The starting design is a 71-residue minibinder modelled against AdhR, a bacterial HTH-type transcriptional regulator.

Target sequence: MNTFYRITDIAQRTGLSAHTLRYYERIGLMDVVARKNGHRVYSDDDVRWLEFVLRLRSTGMSIARMLRYAELRRLGETLESVHGRREMLIEHARHVCEEMAALSGHLSVLNDKIERYTDIESRLNHEKDAQNDHPKLNPTRHS

Starting design: PSFEEKLESFAEKMLEKLAEMFPNSEEDEELDDLLGKYVMKLVKNPDSSTEELYEEFLEEAKKLKERMAKQ

A model of the two together, with the target as the first chain:
Amino acid sequence: MNTFYRITDIAQRTGLSAHTLRYYERIGLMDVVARKNGHRVYSDDDVRWLEFVLRLRSTGMSIARMLRYAELRRLGETLESVHGRREMLIEHARHVCEEMAALSGHLSVLNDKIERYTDIESRLNHEKDAQNDHPKLNPTRHS
Amino acid sequence: PSFEEKLESFAEKMLEKLAEMFPNSEEDEELDDLLGKYVMKLVKNPDSSTEELYEEFLEEAKKLKERMAKQ
């Protein structure tokens, strides 16, 4: 049993506009989408492919590189296609790992700053609480 | 920036504007052809000003919107 999706269903699922979905078909990022009664109908395979595209796009793969990947995919399970797609994914995964390492370093710096201010805040609150513990006998503050 | 980055940025800008101007466009060959026209203008002349091309695109998109509203 084949499930078919209208373009508005895909747009809602993905957050892409119908204009973007049609553009992806026009440039060859999607294979030509089937029509039924004049309306685009997306298959489960079309949806799985699009979701994969969006995952790679969200991690920084350019449209141009995705188009190259799509061209290789259309060759089917040949050695050229499988090798080419694998190499593109290995290279992309390497770039993603590099970005993750950089972000981890930035986060470490932020956490160090947060910890420092947390300690300062705790000290200032502790000094305020100690001053308020004896409301009747407030000592004279010195420098 | 690479030509590929310039083209991708230009196409995305036009797509965002089309989504704003024509939010309920399920099937629209004229809008798809308009977008394709300006993508190809940049492909054929990579040194073109994307700002100037975008303004031309906007003029045509506005005319299409007016024509569709009169039908």
């Amino acid at each position: 049993m084949n499930t078919f999706y209208r373009i508005t269903d895909i747009a809602q699922r993905t957050g892409l506009s119908a204009h973007t979905l049609r553009y992806y078909e026009r440039i060859g990022l999607m294979d030509v989408v089937a029509r039924k009664n004049g309306h685009r109908v997306y298959s489960d395979d079309d949806v799985r492919w699009l979701e994969f595209v969006l995952r790679l796009r969200s991690t920084g793969m350019s449209i141009a590189r995705m188009l190259r990947y799509a061209e290789l995919r259309r060759l089917g399970e040949t050695l050229e296609s499988v090798h080419g797609r694998r190499e593109m994914l290995i290279e992309h995964a390497r770039h993603v790992c590099e970005e993750m390492a950089a972000l981890s370093g930035h986060l470490s710096v932020l956490n160090d700053k947060i910890e420092r201010y947390t300690d300062i805040e705790s000290r200032l609150n502790h000094e305020k609480d100690a001053q308020n513990d004896h409301p009747k006998l407030n000592p004279t503050r010195h420098s | 920036p690479s030509f590929e980055e310039k083209l991708e940025s230009f196409a995305e800008k036009m797509l965002e504007k089309l989504a704003e101007m024509f939010p309920n466009s399920e099937e629209d060959e004229e809008l798809d052809d308009l977008l394709g026209k300006y993508v190809m203008k940049l492909v054929k002349n990579p040194d073109s000003s994307t700002e100037e091309l975008y303004e031309e695109f906007l003029e045509e998109a506005k005319k299409l919107k007016e024509r569709m509203a009169k039908q």

The binder meets the target with its first two helices and the loop between them. On helix 1, A11, L15 and L18 cover a patch formed by target H19, T20 and Y23, while E8 and E12 pair with target R57. In the loop, E26 and E27 form salt bridges with target R6 and R40. On helix 2, D32 and D33 pair with target R22 and R26, and L35 rests against target Y23.

All structures and binding effects here are computed rather than measured, and may be mistaken. Each mutant is built on and compared with the reference, the best design so far.

## Mutant 1

E4->L + D33->E scores below the starting design. Leucine lies against target A64 just as E4 does, but the longer E33 loses the salt bridge to target R26. That loss is the likelier cause, though the swaps are not tested apart.

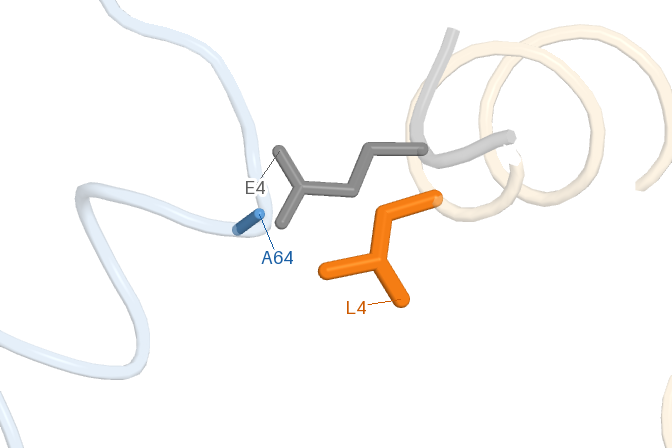
E4->L beside target A64, with the old side chain in gray, the new one in orange and the target in blue. Dashes in these pictures mark polar contacts in a single prediction; the text counts only contacts that most of the models share.

## Mutant 2

E26->K + D33->L is a far poorer predicted binder. The model cannot place it reliably, so only the old contacts offer clues. Lysine would put a positive charge beside target R6, and leucine cannot pair with target R26.

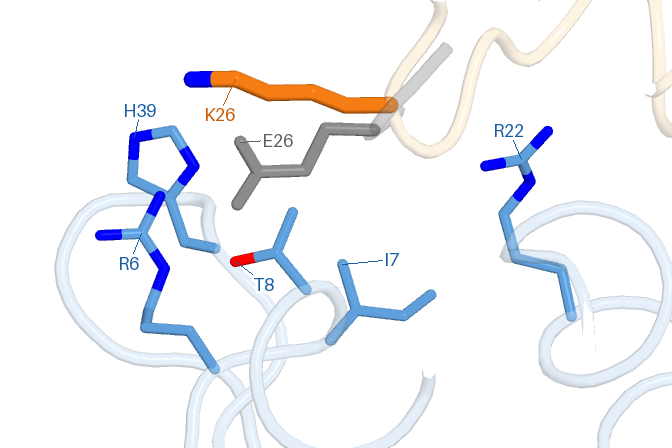
E26->K, laid onto the reference pose, with target R6, I7, T8 and R22.

## Mutant 3

With E26->D + E27->D, predicted binding is greatly reduced, and the binder's placement is uncertain. Both swaps keep the charge but shorten the side chain by one carbon. Shortened together, the acids may struggle to reach both R6 and R40 on the target.

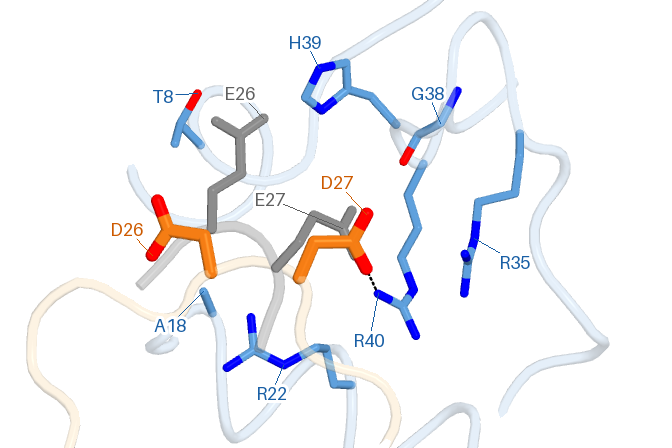
E26->D + E27->D near target T8, R22, H39 and R40.

## Mutant 4

D32->E is far inferior by the score, and yields no dependable complex. In the reference, D32 lies against target R22 and forms a salt bridge with it. Since glutamate has the same charge, the result suggests that length and geometry matter here.

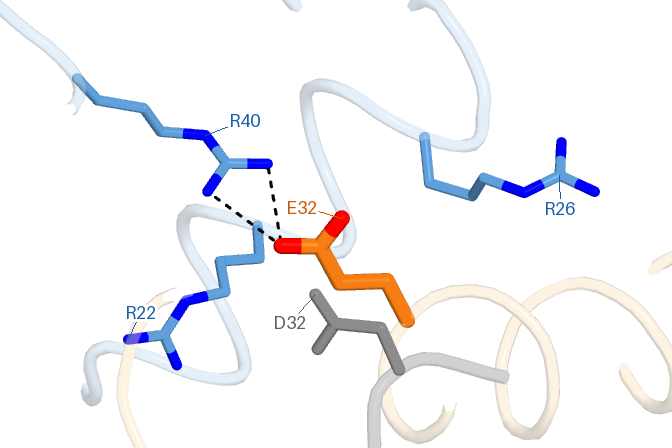
D32->E with target R22, R26 and R40.

## Mutant 5

E26->K + L35->Y is much less likely to bind, by the model, which settles on no clear arrangement. The charge facing target R6 is again reversed, and a bulky ring replaces the leucine against target Y23. Repulsion, crowding or both could be responsible.

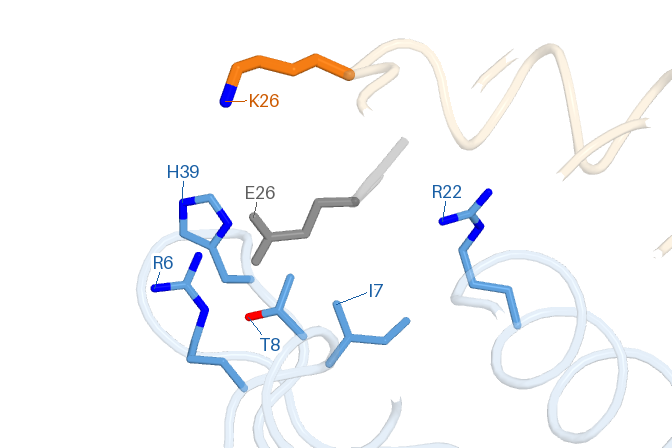
E26->K, superimposed on the reference pose, near target R6, T8 and H39.

## Mutant 6

E8->Y + D28->A scores far below the reference, and its contacts cannot be trusted. Tyrosine cannot reproduce the salt bridge from E8 to target R57. Binder D28 only grazes target R22, but might help shape the loop. The old contacts do not show which swap is costly.

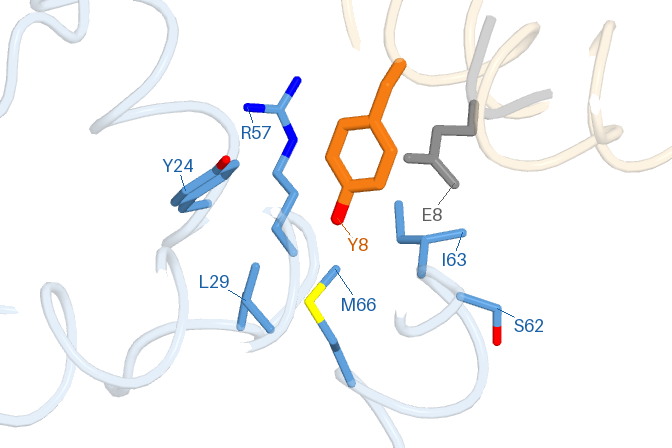
E8->Y among target Y24, R57, S62 and I63.

## Mutant 7

N24->D + L31->P is a better predicted binder, and both swaps carry forward in the new reference. Binder N24 has no lasting contact, whereas D24 sits against target S17 and A18 and hydrogen-bonds to the A18 backbone. A target helix begins here, and the exposed backbone NH groups at a helix start generally suit aspartate. Binder P31 rests on target H19, which L31 hardly reaches.

Nearby contacts shift too. Binder E26 settles against target R6 and gains hydrogen bonds to target T8 and H39. Hydrogen bonds are lost from the binder's L18 backbone to target H19, and from its S25 side chain and E26 backbone to target R22. The loop may be better seated overall, but neither swap can take the credit alone.

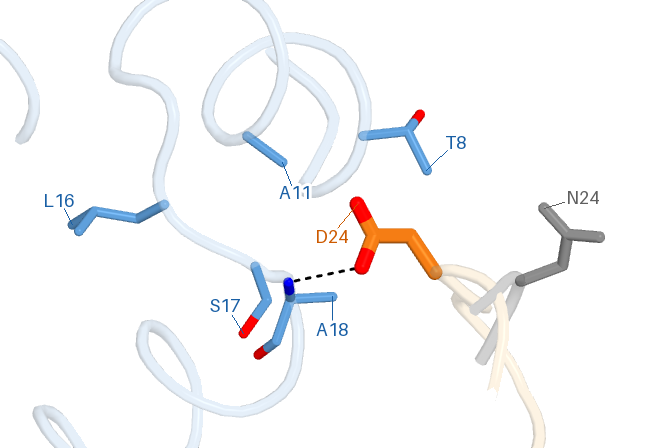
N24->D beside target L16, S17 and A18.

## Mutant 8

Predicted binding is sharply reduced by E12->I + D33->A. Binder I12 gives up the salt bridge to target R57, and A33 loses the one to target R26 without finding another partner. Binder E26 also loses its hydrogen bonds to target T8 and H39, suggesting that the disturbance spreads to the loop.

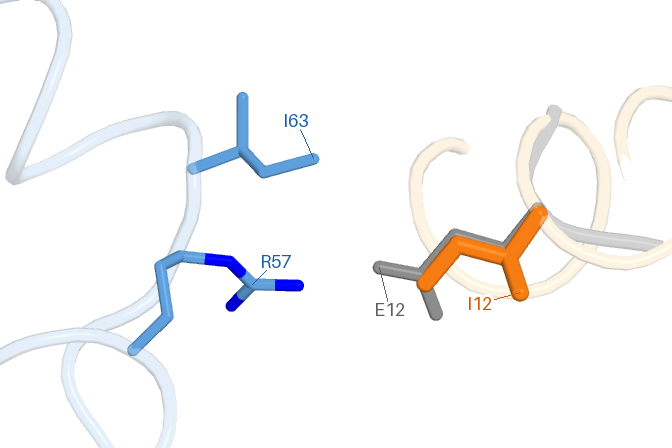
E12->I with target R57 and I63.

## Mutant 9

E12->I alone leaves predicted binding essentially unchanged, and is not kept. Isoleucine only brushes target R57, so the salt bridge from position 12 appears dispensable, perhaps because binder E8 pairs with the same arginine. This points to D33->A, alone or in combination, as the source of the drop in mutant 8.

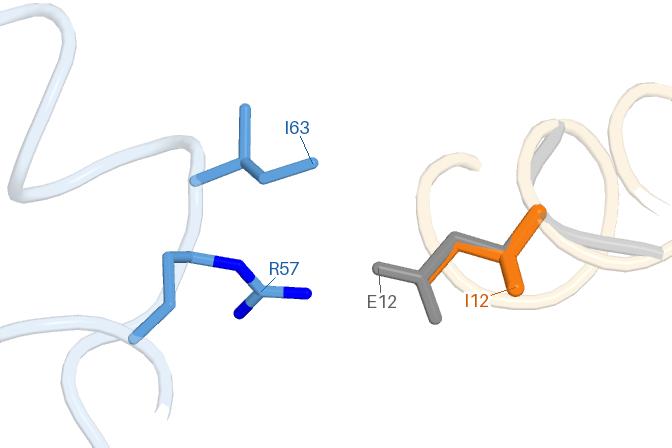
E12->I as a single swap, next to target R57 and I63.

## Mutant 10

A11->Y + E12->Y is much inferior by the score, with no reliable docking. Position 12 tolerates isoleucine, so suspicion leans toward position 11, where a ring may not fit the space alanine occupies against target Y23. Tyrosine at position 12 could still contribute.

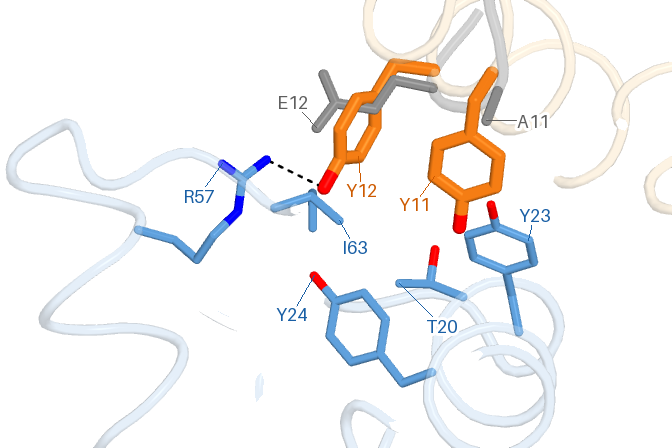
A11->Y + E12->Y facing target T20, Y23, Y24 and R57.

## Mutant 11

E8->N + E29->N is a much poorer predicted binder. N8 still touches target I63, but loses the hydrogen bond to its backbone and the salt bridge to target R57. N29 loses both the packing against target R22 and the salt bridge to target R40.

Binder D28 picks up that R40 pairing, while F22 loses its backbone hydrogen bond to target H19 and E26 its packing against target R6. Removing both acids plausibly loosens several parts of the interface at once.

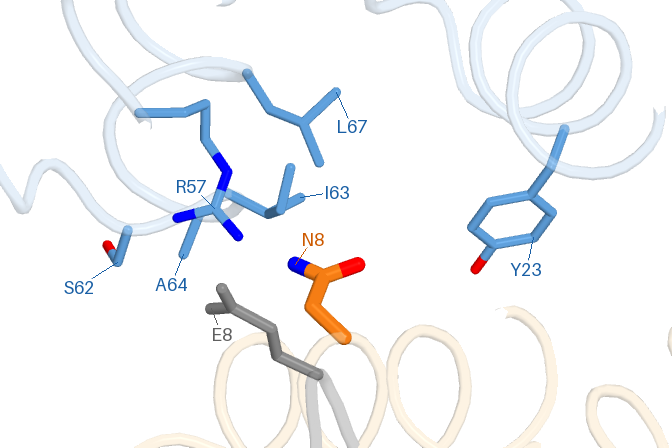
E8->N near target R57, S62 and I63.

## Mutant 12

By the model, L18->Y + L35->F is far less likely to bind, and no convincing complex emerges. The two leucines lie against target H19 and Y23, respectively. Larger, rigid aromatic side chains may fit poorly against those rings, though either swap could dominate.

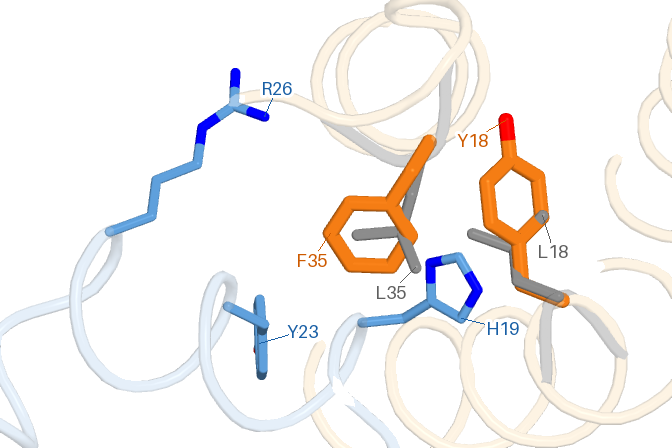
L18->Y + L35->F with target H19, Y23 and R26.

## Mutant 13

A19->S + D32->W scores far below the reference and cannot be positioned with confidence. Binder A19 is marginal to the interface, but D32 now hydrogen-bonds to target H19 and, through its backbone, to target R26, besides pairing with target R22. Putting a large neutral ring there is the likelier problem, in line with mutant 4.

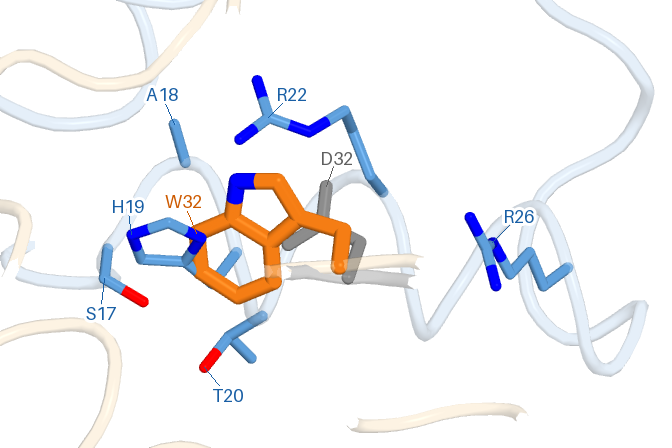
D32->W, overlaid on the reference pose, with target H19, R22 and R26.

## Mutant 14

A19->Y is a poorer predicted binder. Tyrosine makes contact with target S17, which alanine scarcely reaches, so the contacts do not explain the decline. An added contact need not be a favorable one.

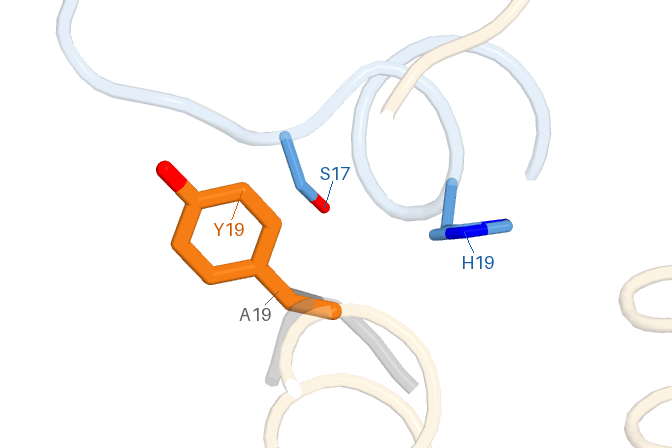
A19->Y beside target S17 and H19.

## Mutant 15

Predicted binding is reduced with E29->T. Glutamate lies along target R22 and pairs with target R40, whereas the short, neutral threonine only skims target H19 and R22. Binder E26 also loses its hydrogen bond to target T8. As mutant 11 also suggests, position 29 seems to need reach and negative charge.

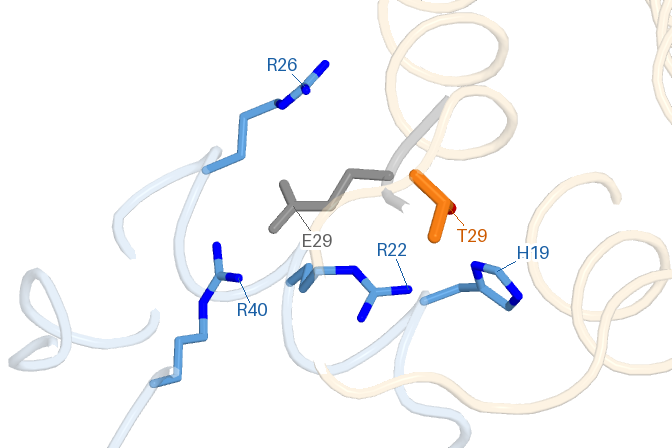
E29->T among target H19, R22, R26 and R40.

## Mutant 16

E26->D scores about level with the reference, which stays in place. Aspartate keeps the salt bridge to target R6 and lies against target I7 and H39. The hydrogen bonds to target T8 and H39 go, while binder E29 gains a salt bridge to target R26. Charge seems to matter more than length at position 26. That casts suspicion on E27->D or the combination in mutant 3, although the reference has changed since then.

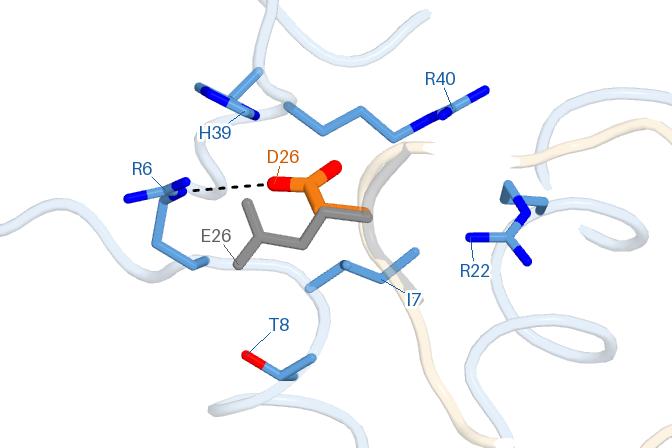
E26->D with target R6, I7, T8 and H39.

## Mutant 17

With E8->W, predicted binding is about the same, and the swap is not carried forward. Tryptophan gives up the polar links to target R57 and the I63 backbone, and instead nestles among target Y23, Y24, I27 and I63. Binder V39 also meets target Y23, while D33 loses its salt bridge to target R26. The new hydrophobic contacts may offset these losses. Losing the E8 charge is therefore unlikely to explain mutants 6 and 11 by itself.

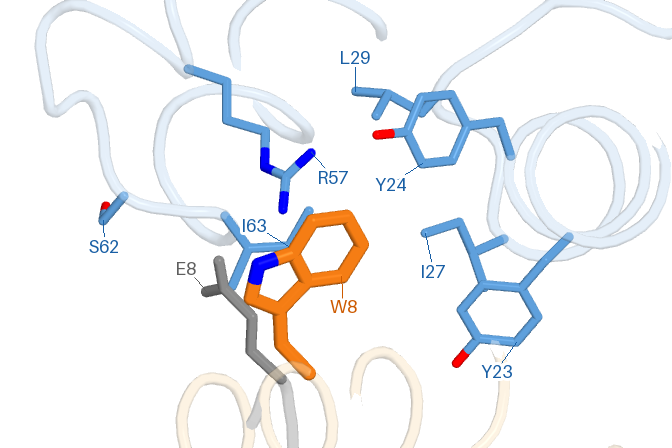
E8->W among target Y23, Y24, I27, R57 and I63.

## Mutant 18

G36->M is superior by the score and becomes the reference. Glycine, with no side chain, hardly meets target R26, whereas methionine lies against both Y23 and R26 of the target. Its flexible, nonpolar chain probably fills an empty space beside the tyrosine ring and the arginine's carbon stem. Binder E29 also gains a salt bridge to target R26.

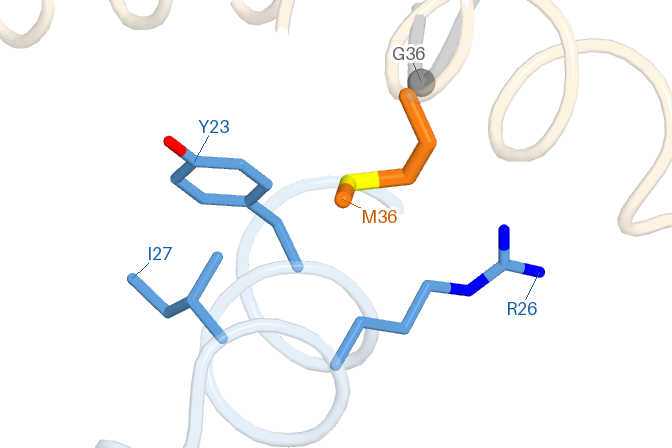
G36->M beside target Y23, R26 and I27.

## What the target favors

The best design is mutant 18, which carries N24->D + L31->P + G36->M. It scores far above the starting design, and its interface is predicted with confidence.

Final design: PSFEEKLESFAEKMLEKLAEMFPDSEEDEEPDDLLMKYVMKLVKNPDSSTEELYEEFLEEAKKLKERMAKQ

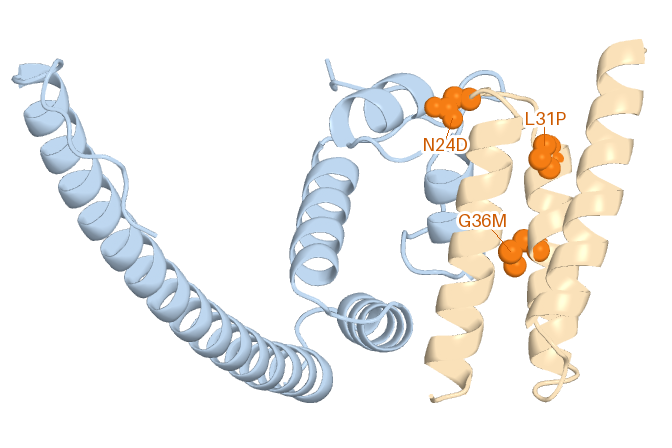
The whole final complex, with the target in pale blue, the binder in pale orange and the side chains from N24->D + L31->P + G36->M as orange spheres.

The predictions favor a binder that covers target H19 and Y23 with nonpolar side chains of small to medium size: A11, L15, L18, P31, L35 and M36. Beside this patch, they favor acids facing target R6, R22, R26 and R40. Binder position 26 accepts either acid, while position 29 does best with glutamate, 32 with aspartate and, less certainly, 33 with aspartate. Binder D24, introduced together with P31, adds a backbone hydrogen bond at the start of a target helix.

The side facing target R57 is more forgiving, accepting tryptophan at binder position 8 or isoleucine at 12 with no clear predicted gain or loss. The swaps to avoid, by the model, are a longer side chain at 32, a short neutral one at 29 and tyrosine at 19. Lysine at 26, nonpolar residues at 33 and aromatic rings at 11, 18 or 35 also look unfavorable, though that evidence comes only from paired swaps.